# Mutating a Minibinder Against a Faecalibacterium DUF4253 Protein

The target was a DUF4253 domain-containing protein from Faecalibacterium: MNTDWNSPQGDFDTAEKQGELLMLLSRQQVTVHTWDDPDFDYMEEQDLALVVQSPSGTEDLLIELCGEFSVFFEKWHGEYAATAEGYAQLQQDITAILDGKAGALSLYTENGWQGTVLCTELPGAEDAAAVLKRCWQAAKPDAALPAGSRLELVCWDPAQNRKVQLPAE

The starting design was a 65-residue minibinder: MLFPLSNPSASEIYFYLARLLRYVRAGEISDADFDRLESQIDEISDPEKRRRNQRALDALRRRRQ

Modelled complex:
């Protein structure tokens, strides 16, 4: 039998990447949490959570370093495998949010919240509807975007937030 | 802000629970919603993901008290 003795332990060092992530965040206000924190008592002994505190006190960024990596910002969530490719994407998404180049884009219909995607092209005032529709459709190409829906963008800097009401039919 | 009810993946359930733990008062979550979430978690085939989801749901229950 051919077992995978090219061990994943040798290919990706999660502890090394956690250290690199903390260095990436060195200019942010970050608190580190483990399972012994009552707010994080759902985590396991080996897990870490990093809370990157919003300077405006609005929407913090949460990073969970478990067997896989997760990022939470407002209603958006990204999930990343513990691989070099997954970690690179994690860093890219975190950096984009913190640098004001990406935000959480939510769709609302008459049935309420329909999901949130990461929007990596942020609008100017005049083109918000076109930009946000494009972001949503690119992330959800098979999903409907009903007439009369609302798109809400939430960013690390709240001055970049946008709400767009799509026309009713 | 209730979670959409289709066939969510283990990751989608976990994201929803993590969001509730951070942003929503646990008392705003109905018994029926807890029962639905527990049923969805029980259907997760990956034992590690099922366990993580159950721990998050249990934490949310504790905060509701």
């Amino acid at each position: 039998m051919n077992t995978d003795w090219n061990s994943p332990q040798g290919d990706f060092d999660t502890a090394e990447k956690q250290g690199e992530l903390l260095m990436l965040l060195s200019r942010q206000q970050v608190t580190v949490h483990t399972w012994d924190d009552p707010d994080f008592d759902y985590m396991e002994e080996q897990d870490l959570a990093l809370v990157v505190q919003s300077p405006s006190g609005t929407e913090d960024l949460l990073i969970e370093l478990c067997g896989e990596f997760s990022v939470f910002f407002e209603k958006w969530h990204g999930e990343y495998a513990a691989t070099a490719e997954g970690y690179a994407q994690l860093q890219q998404d975190i950096t984009a949010i913190l640098d004001g180049k990406a935000g959480a884009l939510s769709l609302y219909t008459e049935n309420g919240w329909q999901g949130t995607v990461l929007c990596t092209e942020l609008p100017g005032a005049e083109d918000a509807a076109a930009v946000l529709k494009r972001c949503w459709q690119a992330a959800k190409p098979d999903a409907a975007l009903p007439a009369g829906s609302r798109l809400e963008l939430v960013c690390w800097d709240p001055a970049q937030n946008r709400k767009v009401q799509l026309p009713a039919e | 802000m209730l979670f959409p009810l289709s066939n969510p993946s283990a990751s989608e359930i976990y994201f929803y629970l993590a969001r509730l733990l951070r942003y929503v008062r646990a008392g705003e979550i109905s018994d029926a919603d807890f029962d639905r979430l527990e049923s969805q978690i029980d259907e997760i085939s990956d034992p590690e993901k099922r366990r993580r989801n159950q721990r998050a749901l249990d934490a949310l229950r504790r905060r509701r008290q």

The site combined aromatic and acidic surfaces. Target strands presented L62, F72 and H77 along with the acids E64 and E79, while a target loop carried Y42 among D39, D41, E44 and D47. The binder laid helix 1 against the strands and target Y42, and met the acidic loop with arginines from helix 3.

All structures and outcomes here were computed predictions, not measurements. Each candidate was made from the best design so far, and residues belong to the binder unless identified as the target's.

## Candidate 1

The mutations were R to S at position 22, K to F at 49 and R to Y at 55. Against the starting design, the candidate ranked lower for predicted binding. R22 had rested on target L62, and R55 had hydrogen-bonded to the backbone of target Y42 and M43. The new complex could not be modelled reliably, leaving the cause uncertain.

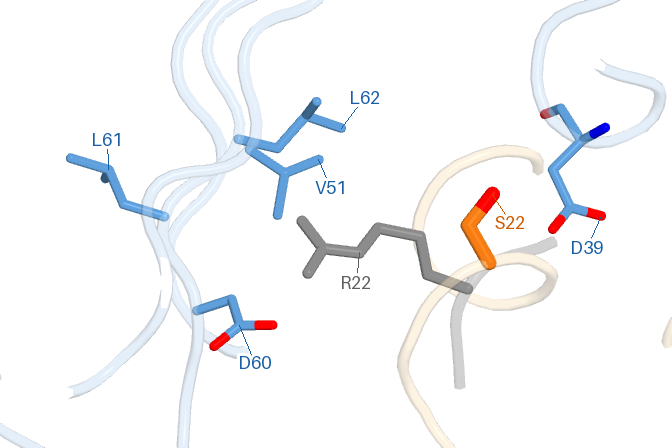
R to S at position 22 is shown with the old side chain gray, the new one orange, and target D39, D60 and L62 blue. These views use one predicted model apiece and draw its polar contacts as dashes; the text goes by what most predictions agree on, which may be fewer bonds.

## Candidate 2

Changing P to V at position 4, F to H at 15, R to M at 51 and R to N at 63 weakened predicted binding. No dependable placement emerged. F15 had nestled among target F72, K75, W76 and H77, a patch that may suit polar histidine less well. Methionine also could not keep R51's salt bridge to target E44.

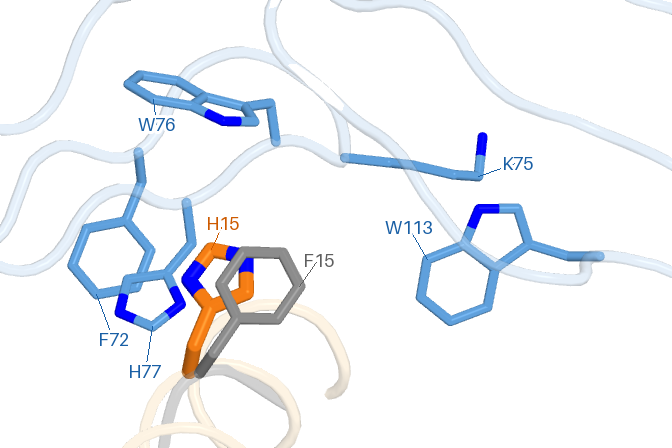
F to H at position 15 is overlaid on the earlier pose beside target F72, K75, W76 and H77.

## Candidate 3

The model suggested that Y to K at position 14, R to S at 52 and R to N at 63 left affinity lower than before. Y14 had touched target Y42 and E64, R52 had paired with target D47, and R63 had bonded to the loop's backbone. The new contacts were unresolved, but removing arginines from an acidic surface was plausibly costly.

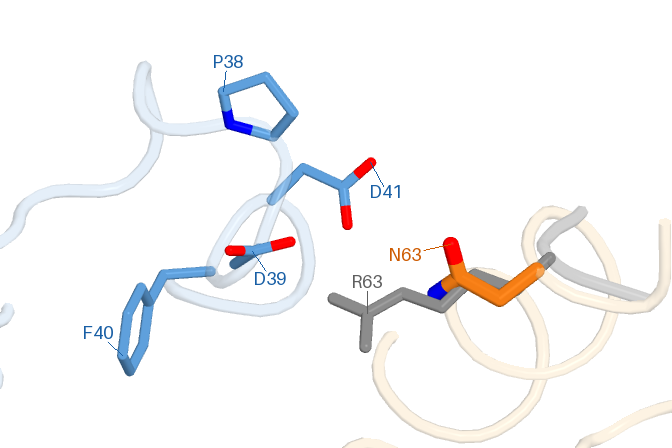
R to N at position 63 is overlaid on the earlier pose beside target P38, D39 and D41.

## Candidate 4

With F to L at position 3, Y to F at 16 and L to V at 20, predicted affinity was roughly maintained. None of the original residues had engaged the target steadily, and L3 only grazed target W113. These conservative mutations were not kept.

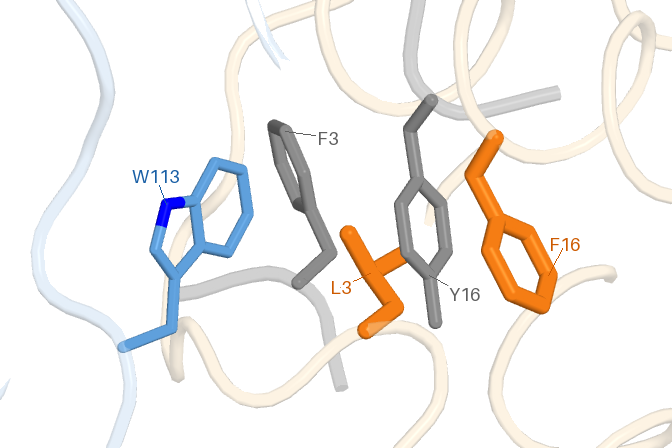
F to L at position 3 and Y to F at 16 appear with target W113.

## Candidate 5

This candidate carried M to G at position 1, L to I at 2, L to P at 5 and E to Q at 38. It ranked about level with the start for predicted binding and was set aside. Of the replaced residues, only M1 had a steady partner, target K75, so that contact appeared dispensable.

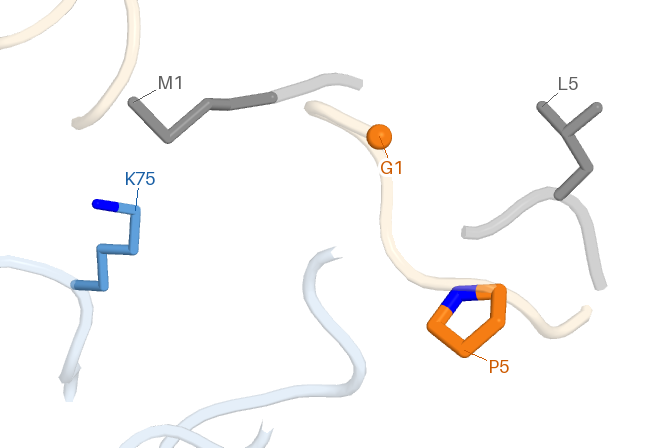
L to P at position 5 and M to G at 1 appear with target K75.

## Candidate 6

Mutating Y to P at position 14, R to E at 62 and R to V at 63 weakened modelled binding. The binder's placement became uncertain. Proline may have distorted helix 1, while glutamate put a negative charge where R62 had paired with target D41.

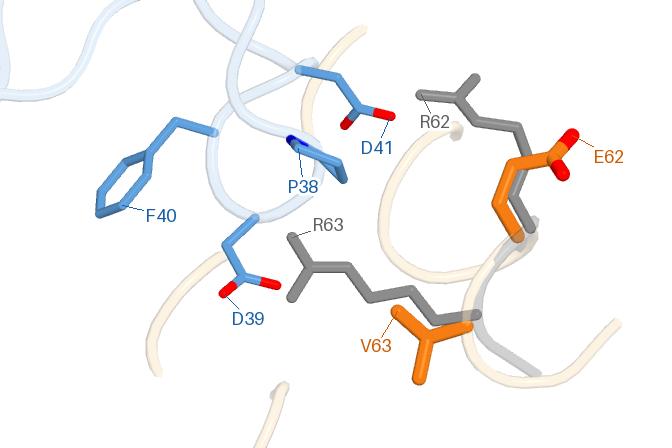
R to V at position 63 and R to E at 62 are overlaid on the earlier pose beside target P38, D39 and D41.

## Candidate 7

In the model, S to N at position 11, R to N at 52, R to Y at 55 and A to L at 59 left affinity lower. No trustworthy structure resulted. Losing arginines at the acidic loop could have contributed, as could crowding where small A59 had met target Y42.

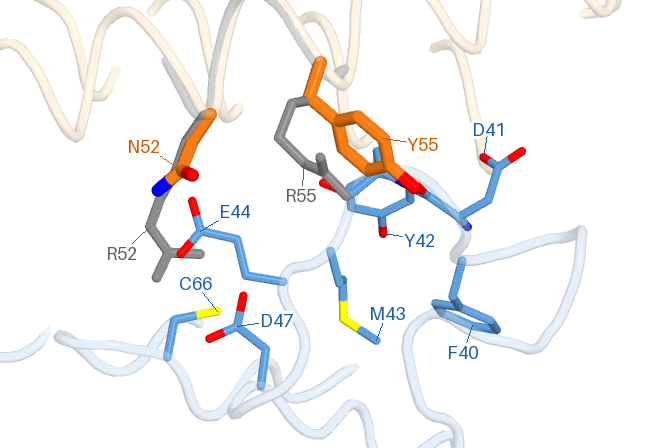
R to Y at position 55 and R to N at 52 are overlaid on the earlier pose beside target Y42, M43 and D47.

## Candidate 8

After S to A at position 11, Y to F at 16 and K to R at 49, computed affinity stayed about the same. A11 exchanged a hydrogen bond to target E79 for contact with target H77, F16 reached target W113, and R49 formed salt bridges with target E68 and E79. Contacts lost at R22 and R63 may have offset these additions. The starting design remained in place.

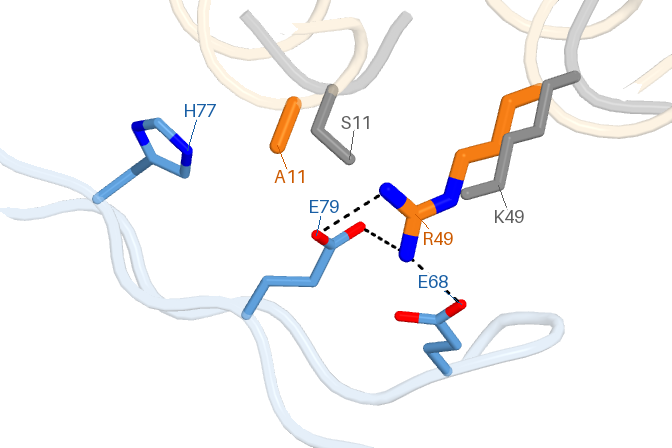
S to A at position 11 and K to R at 49 appear with target E68, H77 and E79.

## Candidate 9

The mutations were Y to K at position 14, A to I at 18 and R to H at 22, along one face of helix 1. Compared with the start, the candidate ranked far higher for predicted binding.

K14 replaced tyrosine's packing and hydrogen bond with a salt bridge to target E64. I18 spanned target Y42 and F72, where alanine had reached only the latter. H22 gave up target L62 to lie against target D39 and F40 and hydrogen-bond to target Y42. Charge pairing and fuller hydrophobic packing probably helped, although no mutation was tested alone. All three were carried forward.

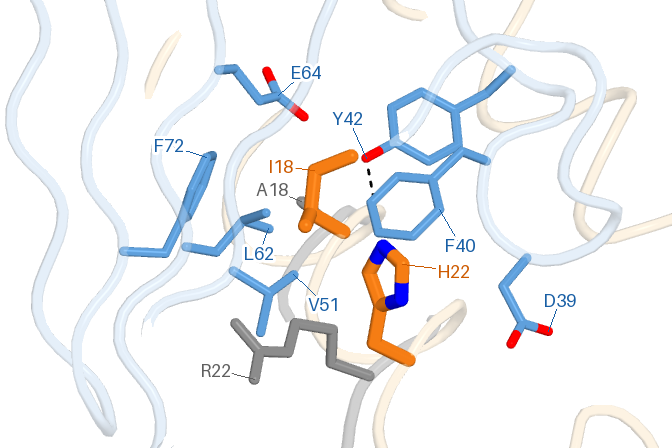
R to H at position 22 and A to I at 18 appear with target D39, F40, Y42 and F72.

## Candidate 10

Introducing P to N at position 4, F to L at 15, A to Q at 59 and R to Y at 63 greatly weakened predicted binding relative to candidate 9. The complex was poorly defined. Leucine lacked the ring that had met target F72 and H77, and tyrosine lacked the charge with which R63 now paired with target D41.

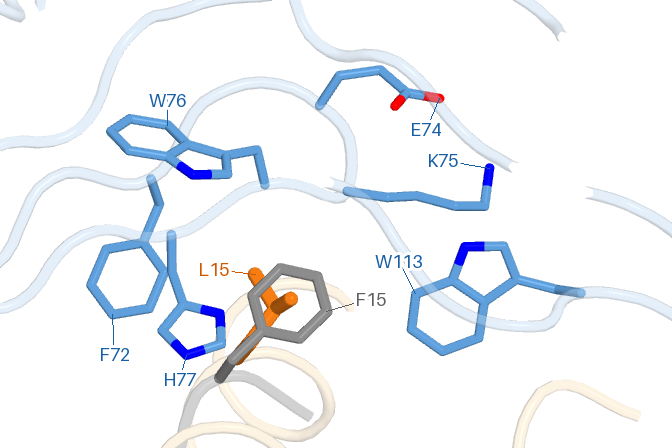
F to L at position 15 appears with target F72, K75 and H77.

## Candidate 11

The model indicated that S to Q at position 11, L to M at 21, R to H at 51 and R to Y at 52 left affinity far lower. S11 had hydrogen-bonded to target H77, and L21 had touched target Y42. Without a reliable structure, losing the arginines' salt bridges to target E44 and D47 was only a plausible explanation.

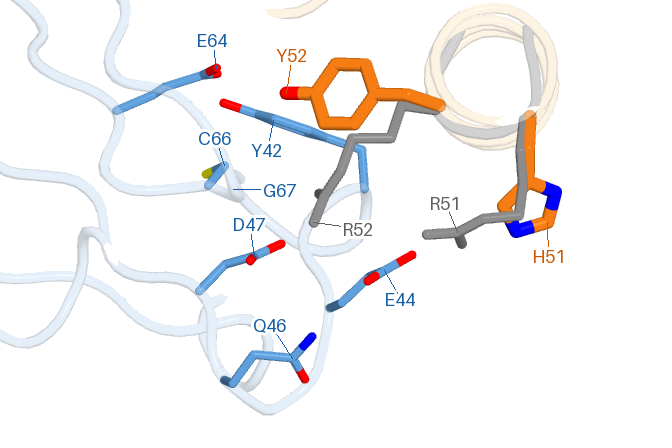
R to Y at position 52 and R to H at 51 are overlaid on the earlier pose beside target E44, D47 and C66.

## Candidate 12

With S to A at position 11, H to Q at 22 and G to A at 27, predicted affinity decreased. A11 lost serine's hydrogen bonds to target H77, Q22 merely brushed histidine's former partners, and A27 made no steady contact. Since A11 had been tolerated in candidate 8, losing histidine seemed the likelier cause, though the backgrounds differed.

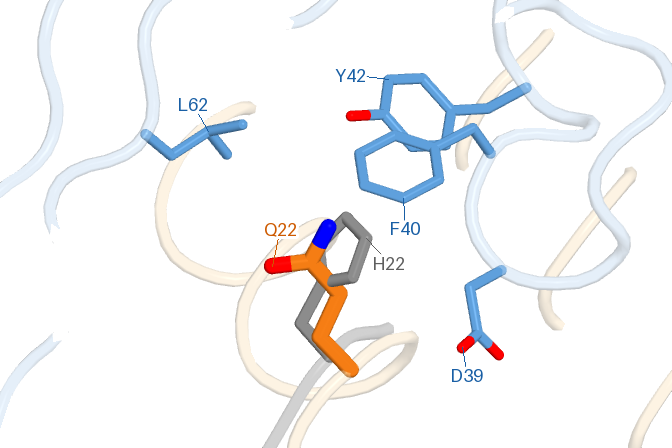
H to Q at position 22 appears with target D39, F40, Y42 and L62.

## Candidate 13

This candidate combined F to V at position 15, H to Y at 22, R to K at 52 and A to D at 59. It ranked far below candidate 9 for predicted binding and could not be positioned with confidence. Valine may have underfilled the aromatic patch, and aspartate may have repelled the acidic loop.

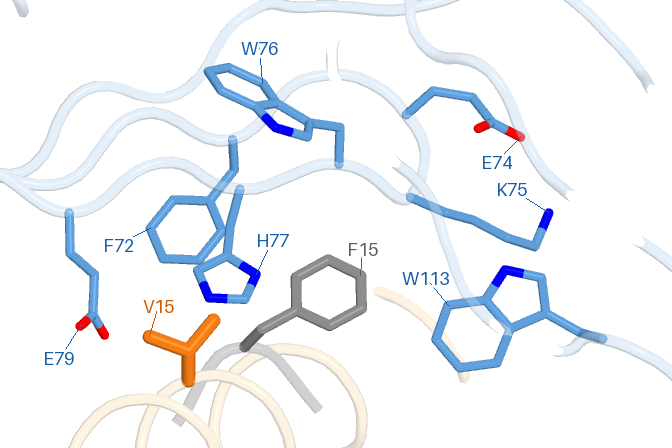
F to V at position 15 appears with target F72, K75 and H77.

## Candidate 14

Changing L to Y at position 2, F to I at 3, K to R at 49 and R to E at 52 sharply weakened computed binding. The new arrangement was unclear. Positions 2 and 3 had lacked steady contacts and position 49 kept its charge, so suspicion fell on the charge reversal facing target E44 and D47.

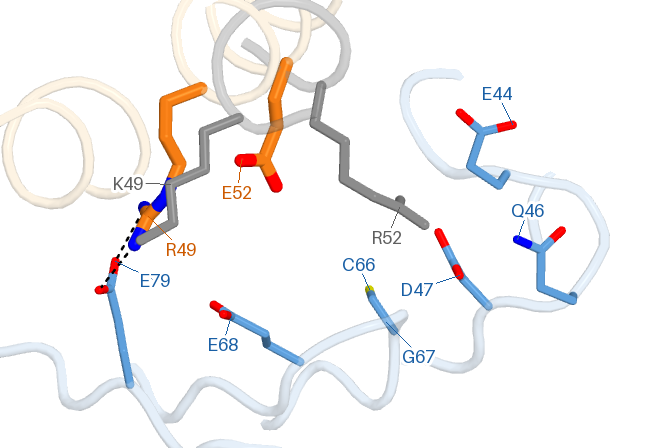
R to E at position 52 and K to R at 49 appear with target E44, D47, E68 and E79.

## Candidate 15

The model suggested that F to T at position 3, L to R at 5, R to K at 19 and R to G at 25 left affinity far higher than before.

R19 had sat near the like charge of target K75. K19 instead formed a salt bridge with target E59 and a hydrogen bond to the backbone of target E74. Elsewhere, Y23 settled against target E59 and R55 paired with target E44, while H22 and R55 each lost some packing. The other new residues made no steady contacts, making K19 the likeliest contributor, though it was not isolated. All four mutations were kept.

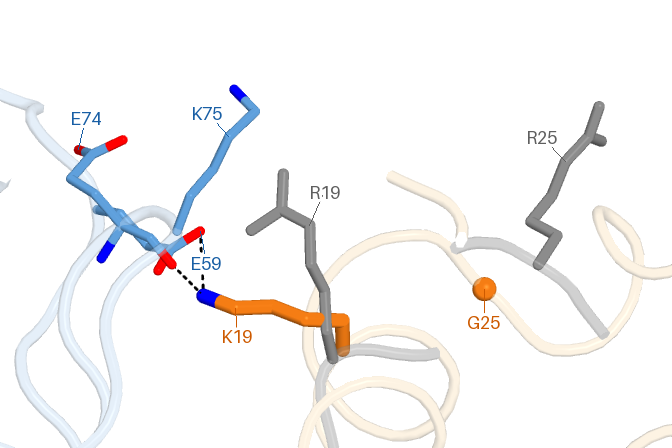
R to K at position 19 and R to G at 25 appear with target E59, E74 and K75.

## Candidate 16

With I to L at position 18, R to K at 51 and R to I at 62, predicted affinity fell far below that of candidate 15. L18 retained its partners and added target L62, and K51 still paired with target E44. However, I62 lost the salt bridge to target D41, and target H77 lost its hydrogen bonds to S11 and its packing with F15. The missing charge, a shift of helix 1, or both could have been responsible.

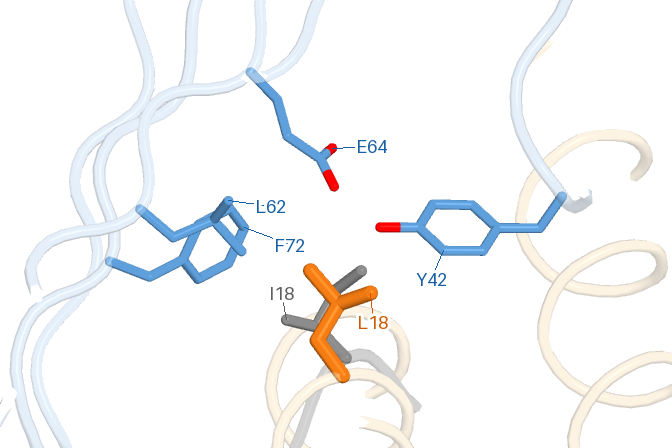
I to L at position 18 appears with target Y42, L62 and F72.

## Candidate 17

The mutations were S to P at position 6, E to A at 28 and K to R at 49. The candidate ranked about equal to the best design so far for predicted binding and was not adopted. Positions 6 and 28 stayed off the interface. R49 added a salt bridge to target E68, but R55 lost its own to target E44.

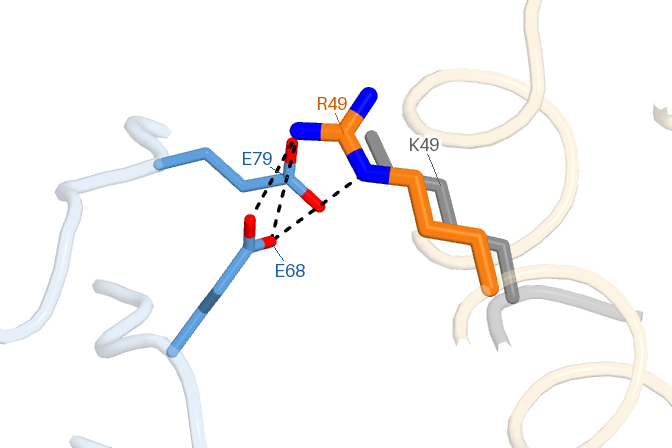
K to R at position 49 appears with target E68 and E79.

## Candidate 18

Mutating K to R at position 49, R to W at 52 and A to L at 59 greatly weakened predicted binding. W52 lay against target Y42, abandoning the salt bridges to target E44 and D47, and L59 added contact with target D39. Positions 49 and 19 also lost their salt bridges. Added packing apparently could not replace charge pairing.

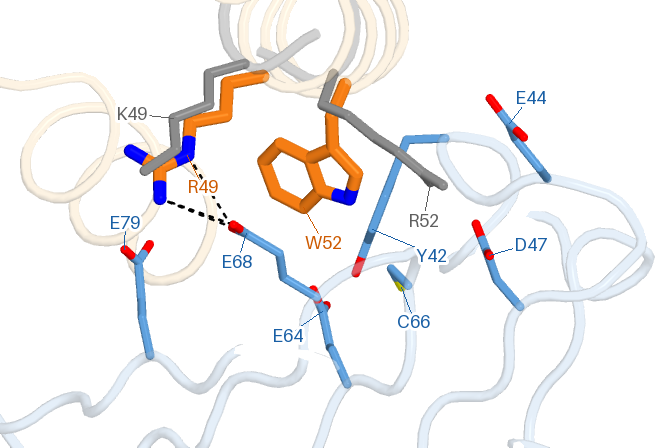
R to W at position 52 and K to R at 49 appear with target Y42, E44, D47 and E79.

## The resulting design

Candidate 15, which also carried the mutations of candidate 9, was the overall best: MLTPRSNPSASEIKFYLIKLLHYVGAGEISDADFDRLESQIDEISDPEKRRRNQRALDALRRRRQ

Its interface was modelled with confidence, and it ranked far above the start for predicted binding.

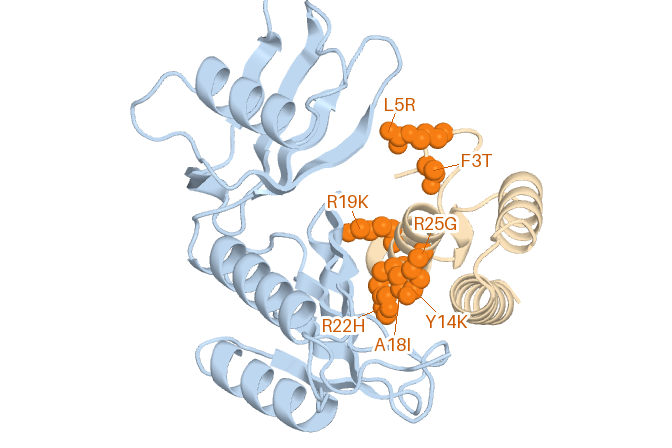
The final complex shows the target in pale blue, the binder in pale orange, and side chains changed from the start as orange spheres.

## What this target wants

On helix 1, the predictions favored a hydrophobic center bordered by polar partners. Aromatic F15 and aliphatic I18 and L21 covered target F72, H77 and Y42. Lysines at 14 and 19 paired with target E64 and E59, while small S11 and the H22 ring supplied hydrogen bonds.

On helix 3, they favored positive side chains at 49, 51, 52, 55, 62 and 63 facing the target's acids, with a small residue at 59 against target Y42. Because mutations came in groups, these preferences remain inferences. The changes to avoid were replacing F15 or R52, enlarging A59, and trading the loop-facing arginines for acidic or uncharged residues.